# Fitting a nanobody to a helix-turn-helix protein

This site on a Bacillales helix-turn-helix protein poses a mixed chemical problem. Hydrophobic side chains lie among charged ones and exposed backbone, so a binder must cover nonpolar surface while satisfying nearby polar groups. All structures and changes in binding here are computed, not measured.

Target sequence: MFGLGKPRSKFGKWLDKKGIKQQWVAEKSKVSRGTISQLAIDDSRSPTYKNAVKLIKVLREIDPSIRADQFWDI

Starting nanobody: EVQLVESGGGLVQPGGSLRLSCAASGFTISSGIVAWFRQAPGKEREGVSGILQGLDVTYYADSVKGRFTISSDNAKNTVYLQMNSLRPEDTAVYYCARATPDARRITLSEAYDYWGKGTLVTVSS

Predicted structure:
């Protein structure tokens, strides 16, 4: 049994709540759109450390208190 | 070439303290992932603590939380492990290691591509 839409990870829910488009994150962070899509749908998927740094820097432009461990088990 | 040199090991009584140092060369510790592992005789190497400066995160194994503190001095390109309230079960060779940039789980030794030779810590009365 699924939820009513595409599953969302903690990272995906945070983006949705803030109204942030995945394409914008890809452009700003230089992390591929495919990687961001995978991270947005599955909590069991963690970014590489290299990608985590890039993503967190971009998210902190919106909320400076964001930490990687809010989204991922690193 | 990447190198990691541990120092500060020795013999200490239970309840005592030691500070380990990991002097790094060939990379900048502020842009990398540095961790301490340990291996006791007859046991598998296990993660102890790590510092992920790019994410402003430090982590500790449950067995050492509250007793060990990881820190860094970026000017000296050196990572430290302050070990307090030492117990006999902390006896091990302690290794400093650097993870690959492609690592996803930094608590696992497979994520680390450069290792020091280790420094022995013996906790015994």

Numbering is sequential along each chain, without an antibody scheme. Every replacement is in the binder, whose binding loops are CDR1, CDR2 and CDR3.

## Isoleucine in place of Leu52, leucine in place of Val57

In CDR2, Leu52 rests against target Tyr49, while Val57 has no lasting contact. The predicted verdict on this pair is stabilizing for binding, and the variant becomes the running best. Ile52 still meets target Tyr49, and Leu57 reaches target Asp69, probably because leucine extends one carbon further than valine.

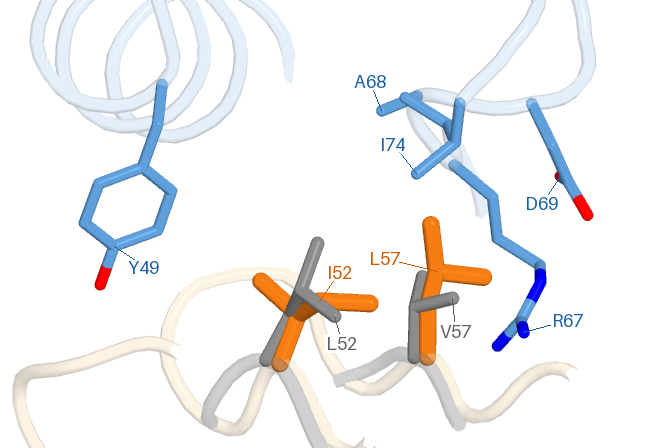
Ile52 and Leu57 with target Tyr49, Asp69 and Ile74, showing old side chains in gray, new ones in orange and target residues in blue. Each close-up shows one of several predicted models, with close polar atoms joined by dashes; only those that persist from model to model count as bonds in the text.

## Phenylalanine in place of Arg105

Arg105 in CDR3, initially salt-bridged to target Asp73, now only grazes it. If this replacement goes ahead, the running best is expected to remain the better binder. Phe105 finds no steady partner, and removing a positive charge near aspartate may sacrifice an attraction that needs no close contact.

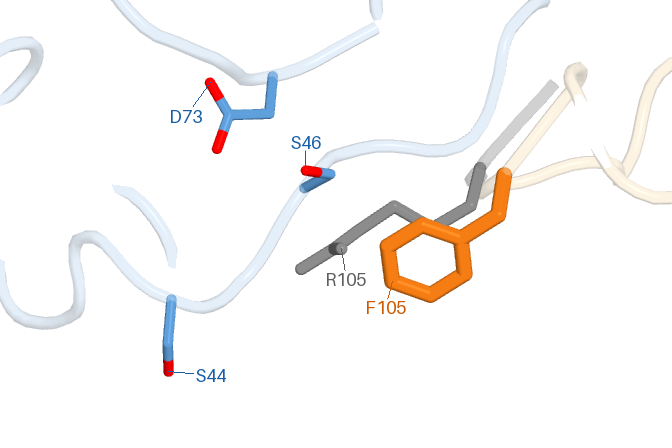
Phenylalanine in place of Arg105, with target Ser44, Ser46 and Asp73.

## Valine in place of Leu57

Leu57 lies against target Asp69. Restoring valine weakens predicted affinity, so leucine stays. Val57 loses the contact, and because Ile52 is unchanged, this comparison isolates a contribution from leucine, plausibly its reach.

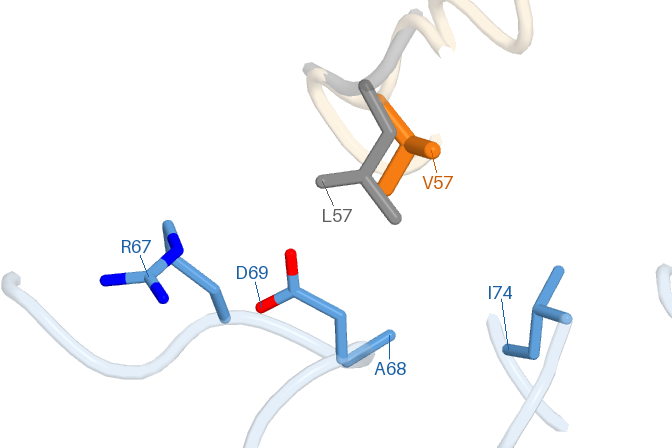
Valine in place of Leu57, with target Asp69 and Ile74.

## Tyrosine in place of Ile106

Ile106 in CDR3 touches target Ile74. As a result of the replacement, computed affinity increases, and tyrosine is carried forward. Tyr106 contacts both Tyr49 and Ile74 of the target, suggesting that its broad ring bridges them. Binder Pro101 also gains a backbone hydrogen bond with target Tyr49, while Arg105 settles against target Asp73 and bonds to the backbone of target Ile74.

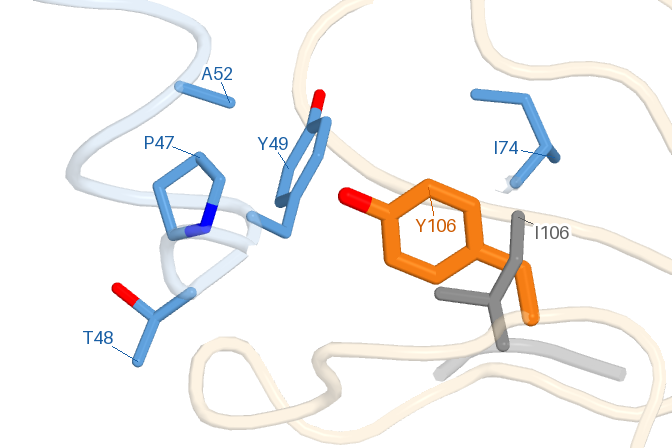
Tyrosine in place of Ile106, with target Tyr49 and Ile74.

## Methionine in place of Ala103, proline in place of Arg105

Ala103 in CDR3 shares a backbone hydrogen bond with target Tyr49, and Arg105 engages target Asp73 and Ile74. The variant is predicted to be strongly detrimental and is dropped. No reliable bound arrangement emerges. Proline may distort the loop or methionine may crowd it, but their effects cannot be separated.

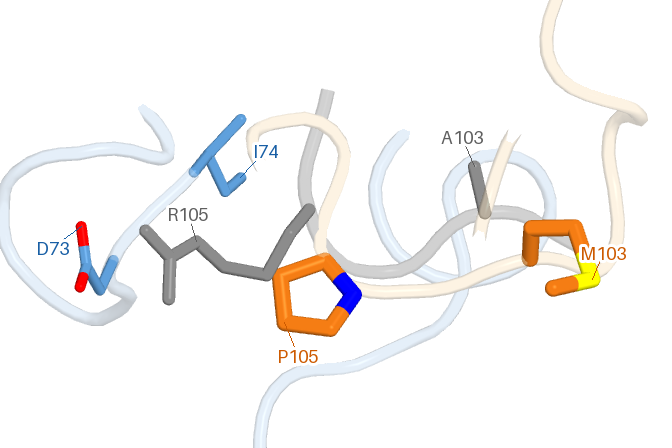
The Met103 and Pro105 replacements, with target Asp73 and Ile74.

## Serine in place of Gly32, valine in place of Ile33, leucine in place of Gly54

In CDR1, Gly32 brushes target Tyr49 and Ile33 presses against it. Gly54 in CDR2 skims target Tyr49 and Val53. The computed verdict is stabilizing for binding, and all three replacements enter the running best.

Ser32 and Val33 preserve their predecessors' contacts. Leu54 packs against target Val53, although binder Leu55 loses target Ala68. Covering the nonpolar valine is a plausible benefit, but this variant cannot assign the credit.

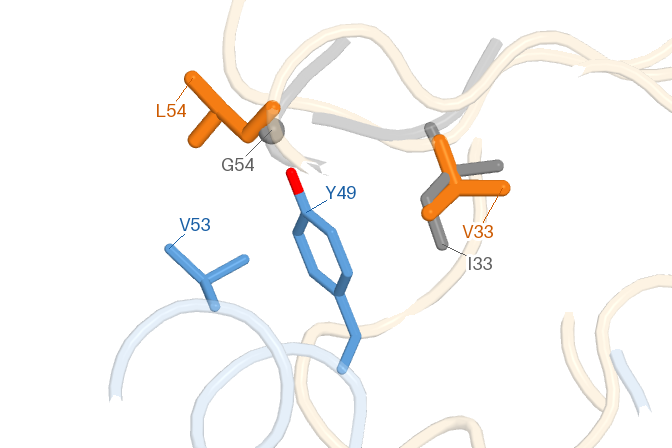
The Val33 and Leu54 replacements, with target Tyr49 and Val53.

## Alanine in place of Ser31, phenylalanine in place of Leu54, glutamine in place of Leu57

The backbone of Ser31 in CDR1 hydrogen-bonds to target Tyr49, Leu54 covers target Val53, and Leu57 now touches target Asp69 and Ile74. With these replacements, the running best is predicted to remain by far the better binder.

Phe54 spreads across target Val53, Ile56 and Lys57, its backbone bonding to target Arg60. Gln57 hydrogen-bonds to target Asp69, and binder Asp56 gains a salt bridge with target Arg67. However, Ala31 only grazes target Tyr49, which also loses its contacts with binder Leu55 and Pro101. Those losses may outweigh the gains.

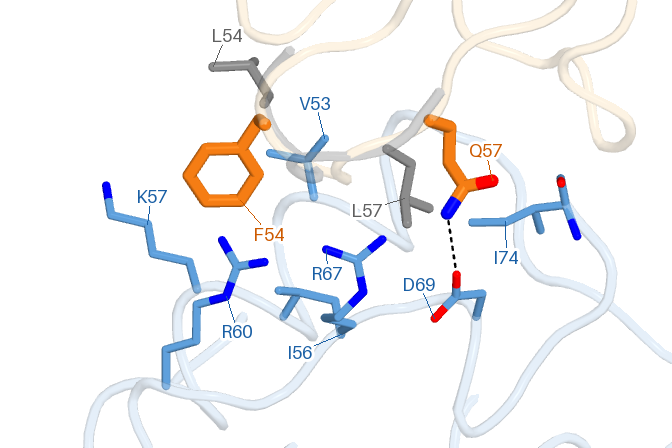
The Phe54 and Gln57 replacements, with target Val53, Ile56, Lys57, Arg60 and Asp69.

## Methionine in place of Tyr59, histidine in place of Arg104

Tyr59 in CDR2 brushes target Ile74. Arg104 in CDR3 lies along target Ser46 and Thr48, bonding to the serine's backbone near positively charged target Arg45. The pair greatly weakens predicted affinity and is set aside.

Met59 stays peripheral, while His104 avoids the like-charge encounter, hydrogen-bonds with target Ser46 and touches target Pro47 and Thr48. These contacts do not explain the loss.

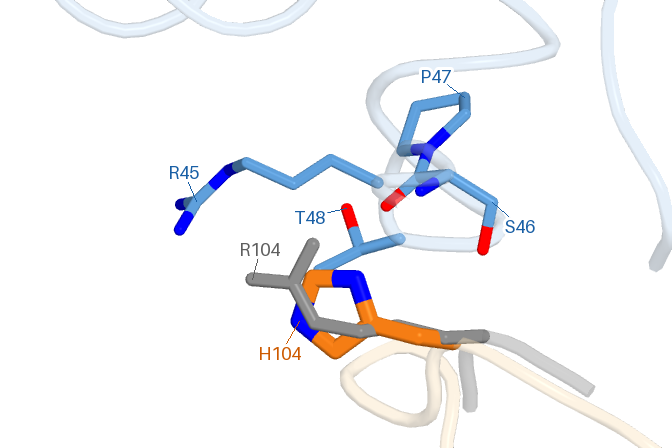
Histidine in place of Arg104, with target Arg45, Ser46, Pro47 and Thr48.

## Glutamate in place of Ser109

Ser109 in CDR3 has no regular target partner. With this replacement, modelled affinity decreases, so serine stays. Glu109 has no partner either, leaving the result unexplained by contacts.

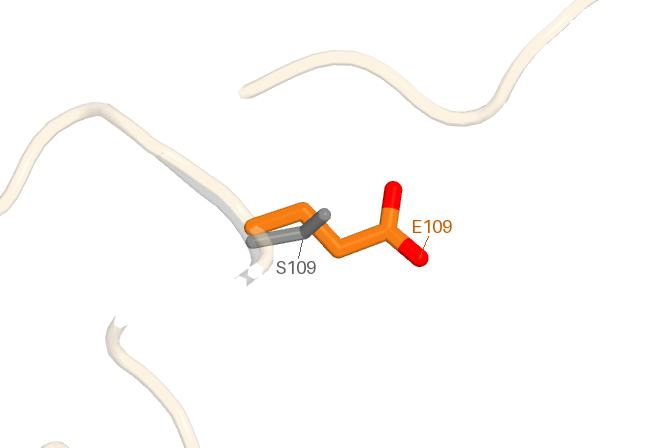
Glutamate in place of Ser109, with no target residue close enough to draw.

## Valine in place of Ile52, glutamine in place of Leu57, proline in place of Asp102

Ile52 meets target Tyr49, Leu57 meets target Asp69 and Ile74, and Asp102 in CDR3 forms a salt bridge with target Lys50. The prediction is strongly detrimental, and the running best stands. The variant cannot be placed confidently on the target. Proline cannot form that salt bridge and restricts the backbone, though either CDR2 replacement could also contribute.

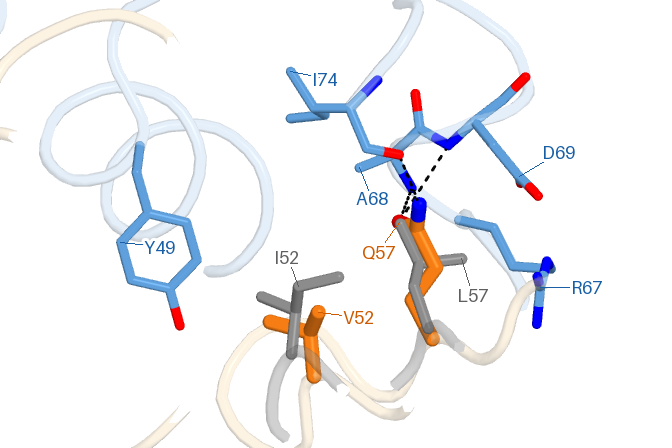
The Val52 and Gln57 replacements, with target Tyr49, Asp69 and Ile74.

## Valine in place of Leu57, serine in place of Thr107

Leu57 rests on target Asp69 and Ile74, and Thr107 in CDR3 just reaches the latter. The predicted verdict is sharply destabilizing for binding, so neither replacement is kept. Val57 retains both partners, but Ser107 loses touch and binder Asp56 loses its backbone hydrogen bond to target Arg67. Trimming both side chains may loosen the local fit.

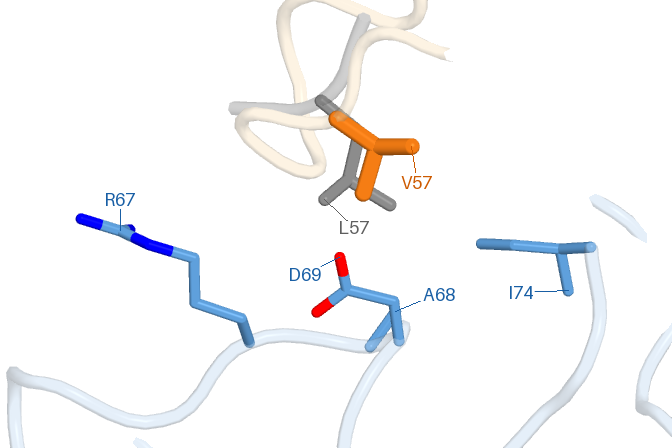
Valine in place of Leu57, with target Arg67, Asp69 and Ile74.

## Leucine in place of Tyr106, glycine in place of Thr107

Tyr106 spans target Tyr49 and Ile74, with Thr107 grazing the latter. If both are replaced, the running best is expected to keep its lead. Leu106 holds only target Ile74, Gly107 makes no steady contact, and binder Leu55, Leu57 and Arg105 each lose a partner, although Leu55 regains target Ala68. The missing ring and glycine's flexibility are both possible causes.

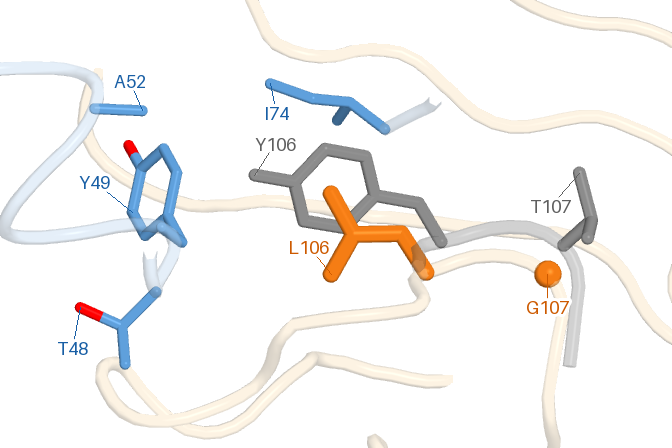
The Leu106 and Gly107 replacements, with target Tyr49 and Ile74.

## Serine in place of Thr100

Thr100 in CDR3 lightly touches target Tyr49. The replacement weakens computed affinity and is not kept. Ser100 makes the same glancing contact, so the interface offers no explanation, though threonine's methyl group might help shape the loop.

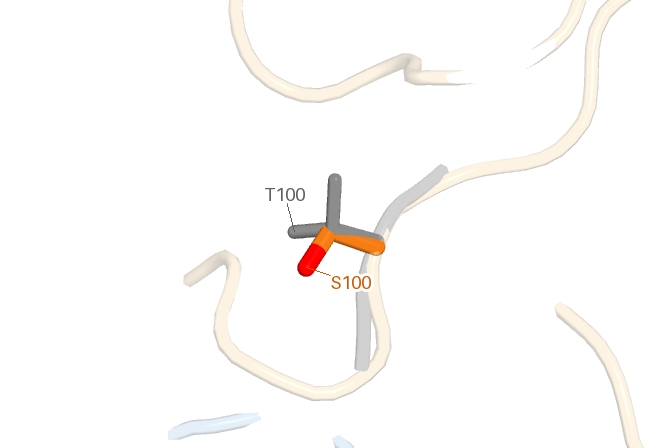
Serine in place of Thr100, with no target residue near enough to draw.

## Tryptophan in place of Leu57, tyrosine in place of Pro101, methionine in place of Tyr106

Leu57 touches target Asp69 and Ile74, Pro101 pairs with the backbone of target Tyr49 and Lys50, and Tyr106 bridges target Tyr49 and Ile74. As a result of these replacements, predicted affinity falls steeply, and none is retained. No dependable complex emerges. Added bulk or the loss of proline's rigidity might be responsible.

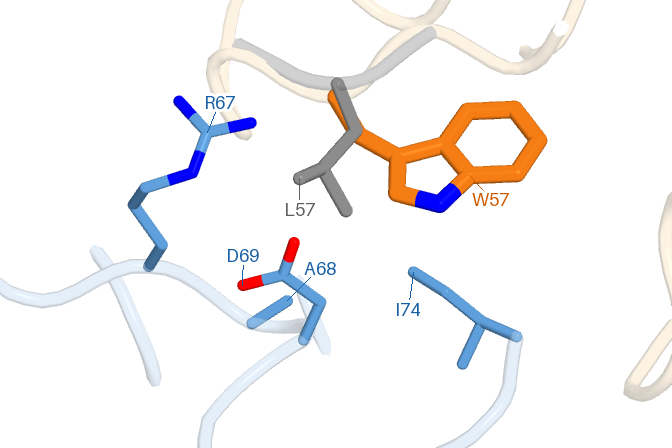
Tryptophan in place of Leu57, with target Asp69 and Ile74.

## Valine in place of Leu54

Leu54 sits against target Val53. The computed verdict is strongly detrimental, so leucine remains. Val54 keeps that partner and gains a backbone hydrogen bond to target Arg60, but binder Ser31, Leu55 and Pro101 all lose interactions with target Tyr49. The Phe54 variant shows a similar pattern, suggesting that leucine's shape helps seat the loops around that tyrosine.

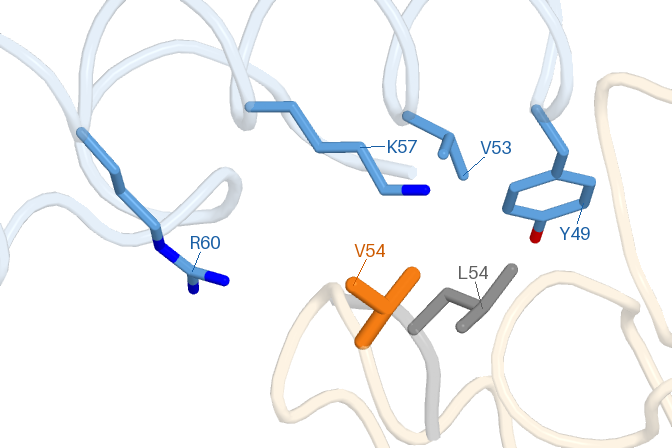
Valine in place of Leu54, with target Tyr49, Val53 and Arg60.

## Arginine in place of Leu57, leucine in place of Tyr106

Both old residues touch target Ile74, with Leu57 also meeting target Asp69 and Tyr106 meeting target Tyr49. The pair is predicted to be heavily destabilizing for binding and is discarded.

Arg57 bonds to the backbone of target Ile74 without forming a salt bridge to target Asp69. Binder Asp56 loses its bond to target Arg67, and Arg105 leaves target Asp73. Leu106 keeps both partners here, so the cost may lie in the quality of its packing or in these other losses.

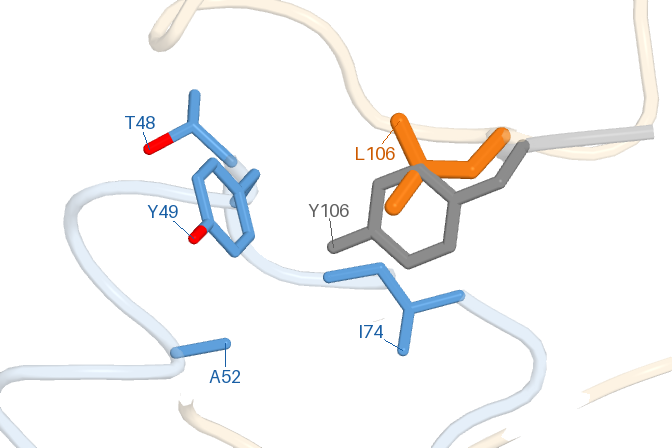
Leucine in place of Tyr106, with target Tyr49 and Ile74.

## What this target asks of a binder

The best design overall carries Ser32, Val33, Ile52, Leu54, Leu57 and Tyr106. Its interface is confidently modelled, and it is predicted to bind far better than the start.

Final nanobody: EVQLVESGGGLVQPGGSLRLSCAASGFTISSSVVAWFRQAPGKEREGVSGIIQLLDLTYYADSVKGRFTISSDNAKNTVYLQMNSLRPEDTAVYYCARATPDARRYTLSEAYDYWGKGTLVTVSS

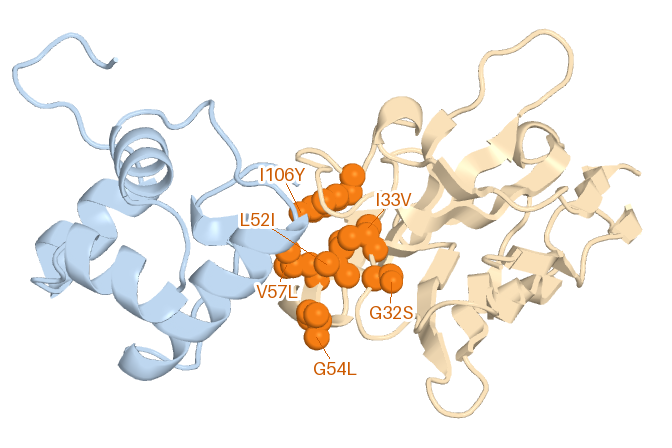
The final complex, with the target pale blue, the binder pale orange and side chains that differ from the start as orange spheres.

The predictions favor surrounding target Tyr49, with aliphatic side chains at binder positions 33, 52 and 55, tyrosine at 106, and backbone hydrogen bonds from Ser31, Pro101 and Ala103. They favor leucine at 54 against target Val53, and at 57 against target Asp69 and Ile74. Around this core, charges complement each other, with binder Asp56 facing target Arg60, Asp102 facing target Lys50 and Arg105 facing target Asp73.

They disfavor shortening either leucine to valine, phenylalanine at 105, serine at 100 and glutamate at 109. New CDR3 prolines, histidine at 104, and bulky or polar residues at 57 also fare poorly, though only tested in combinations. Extra contacts elsewhere do not appear to repay a weaker predicted hold on target Tyr49.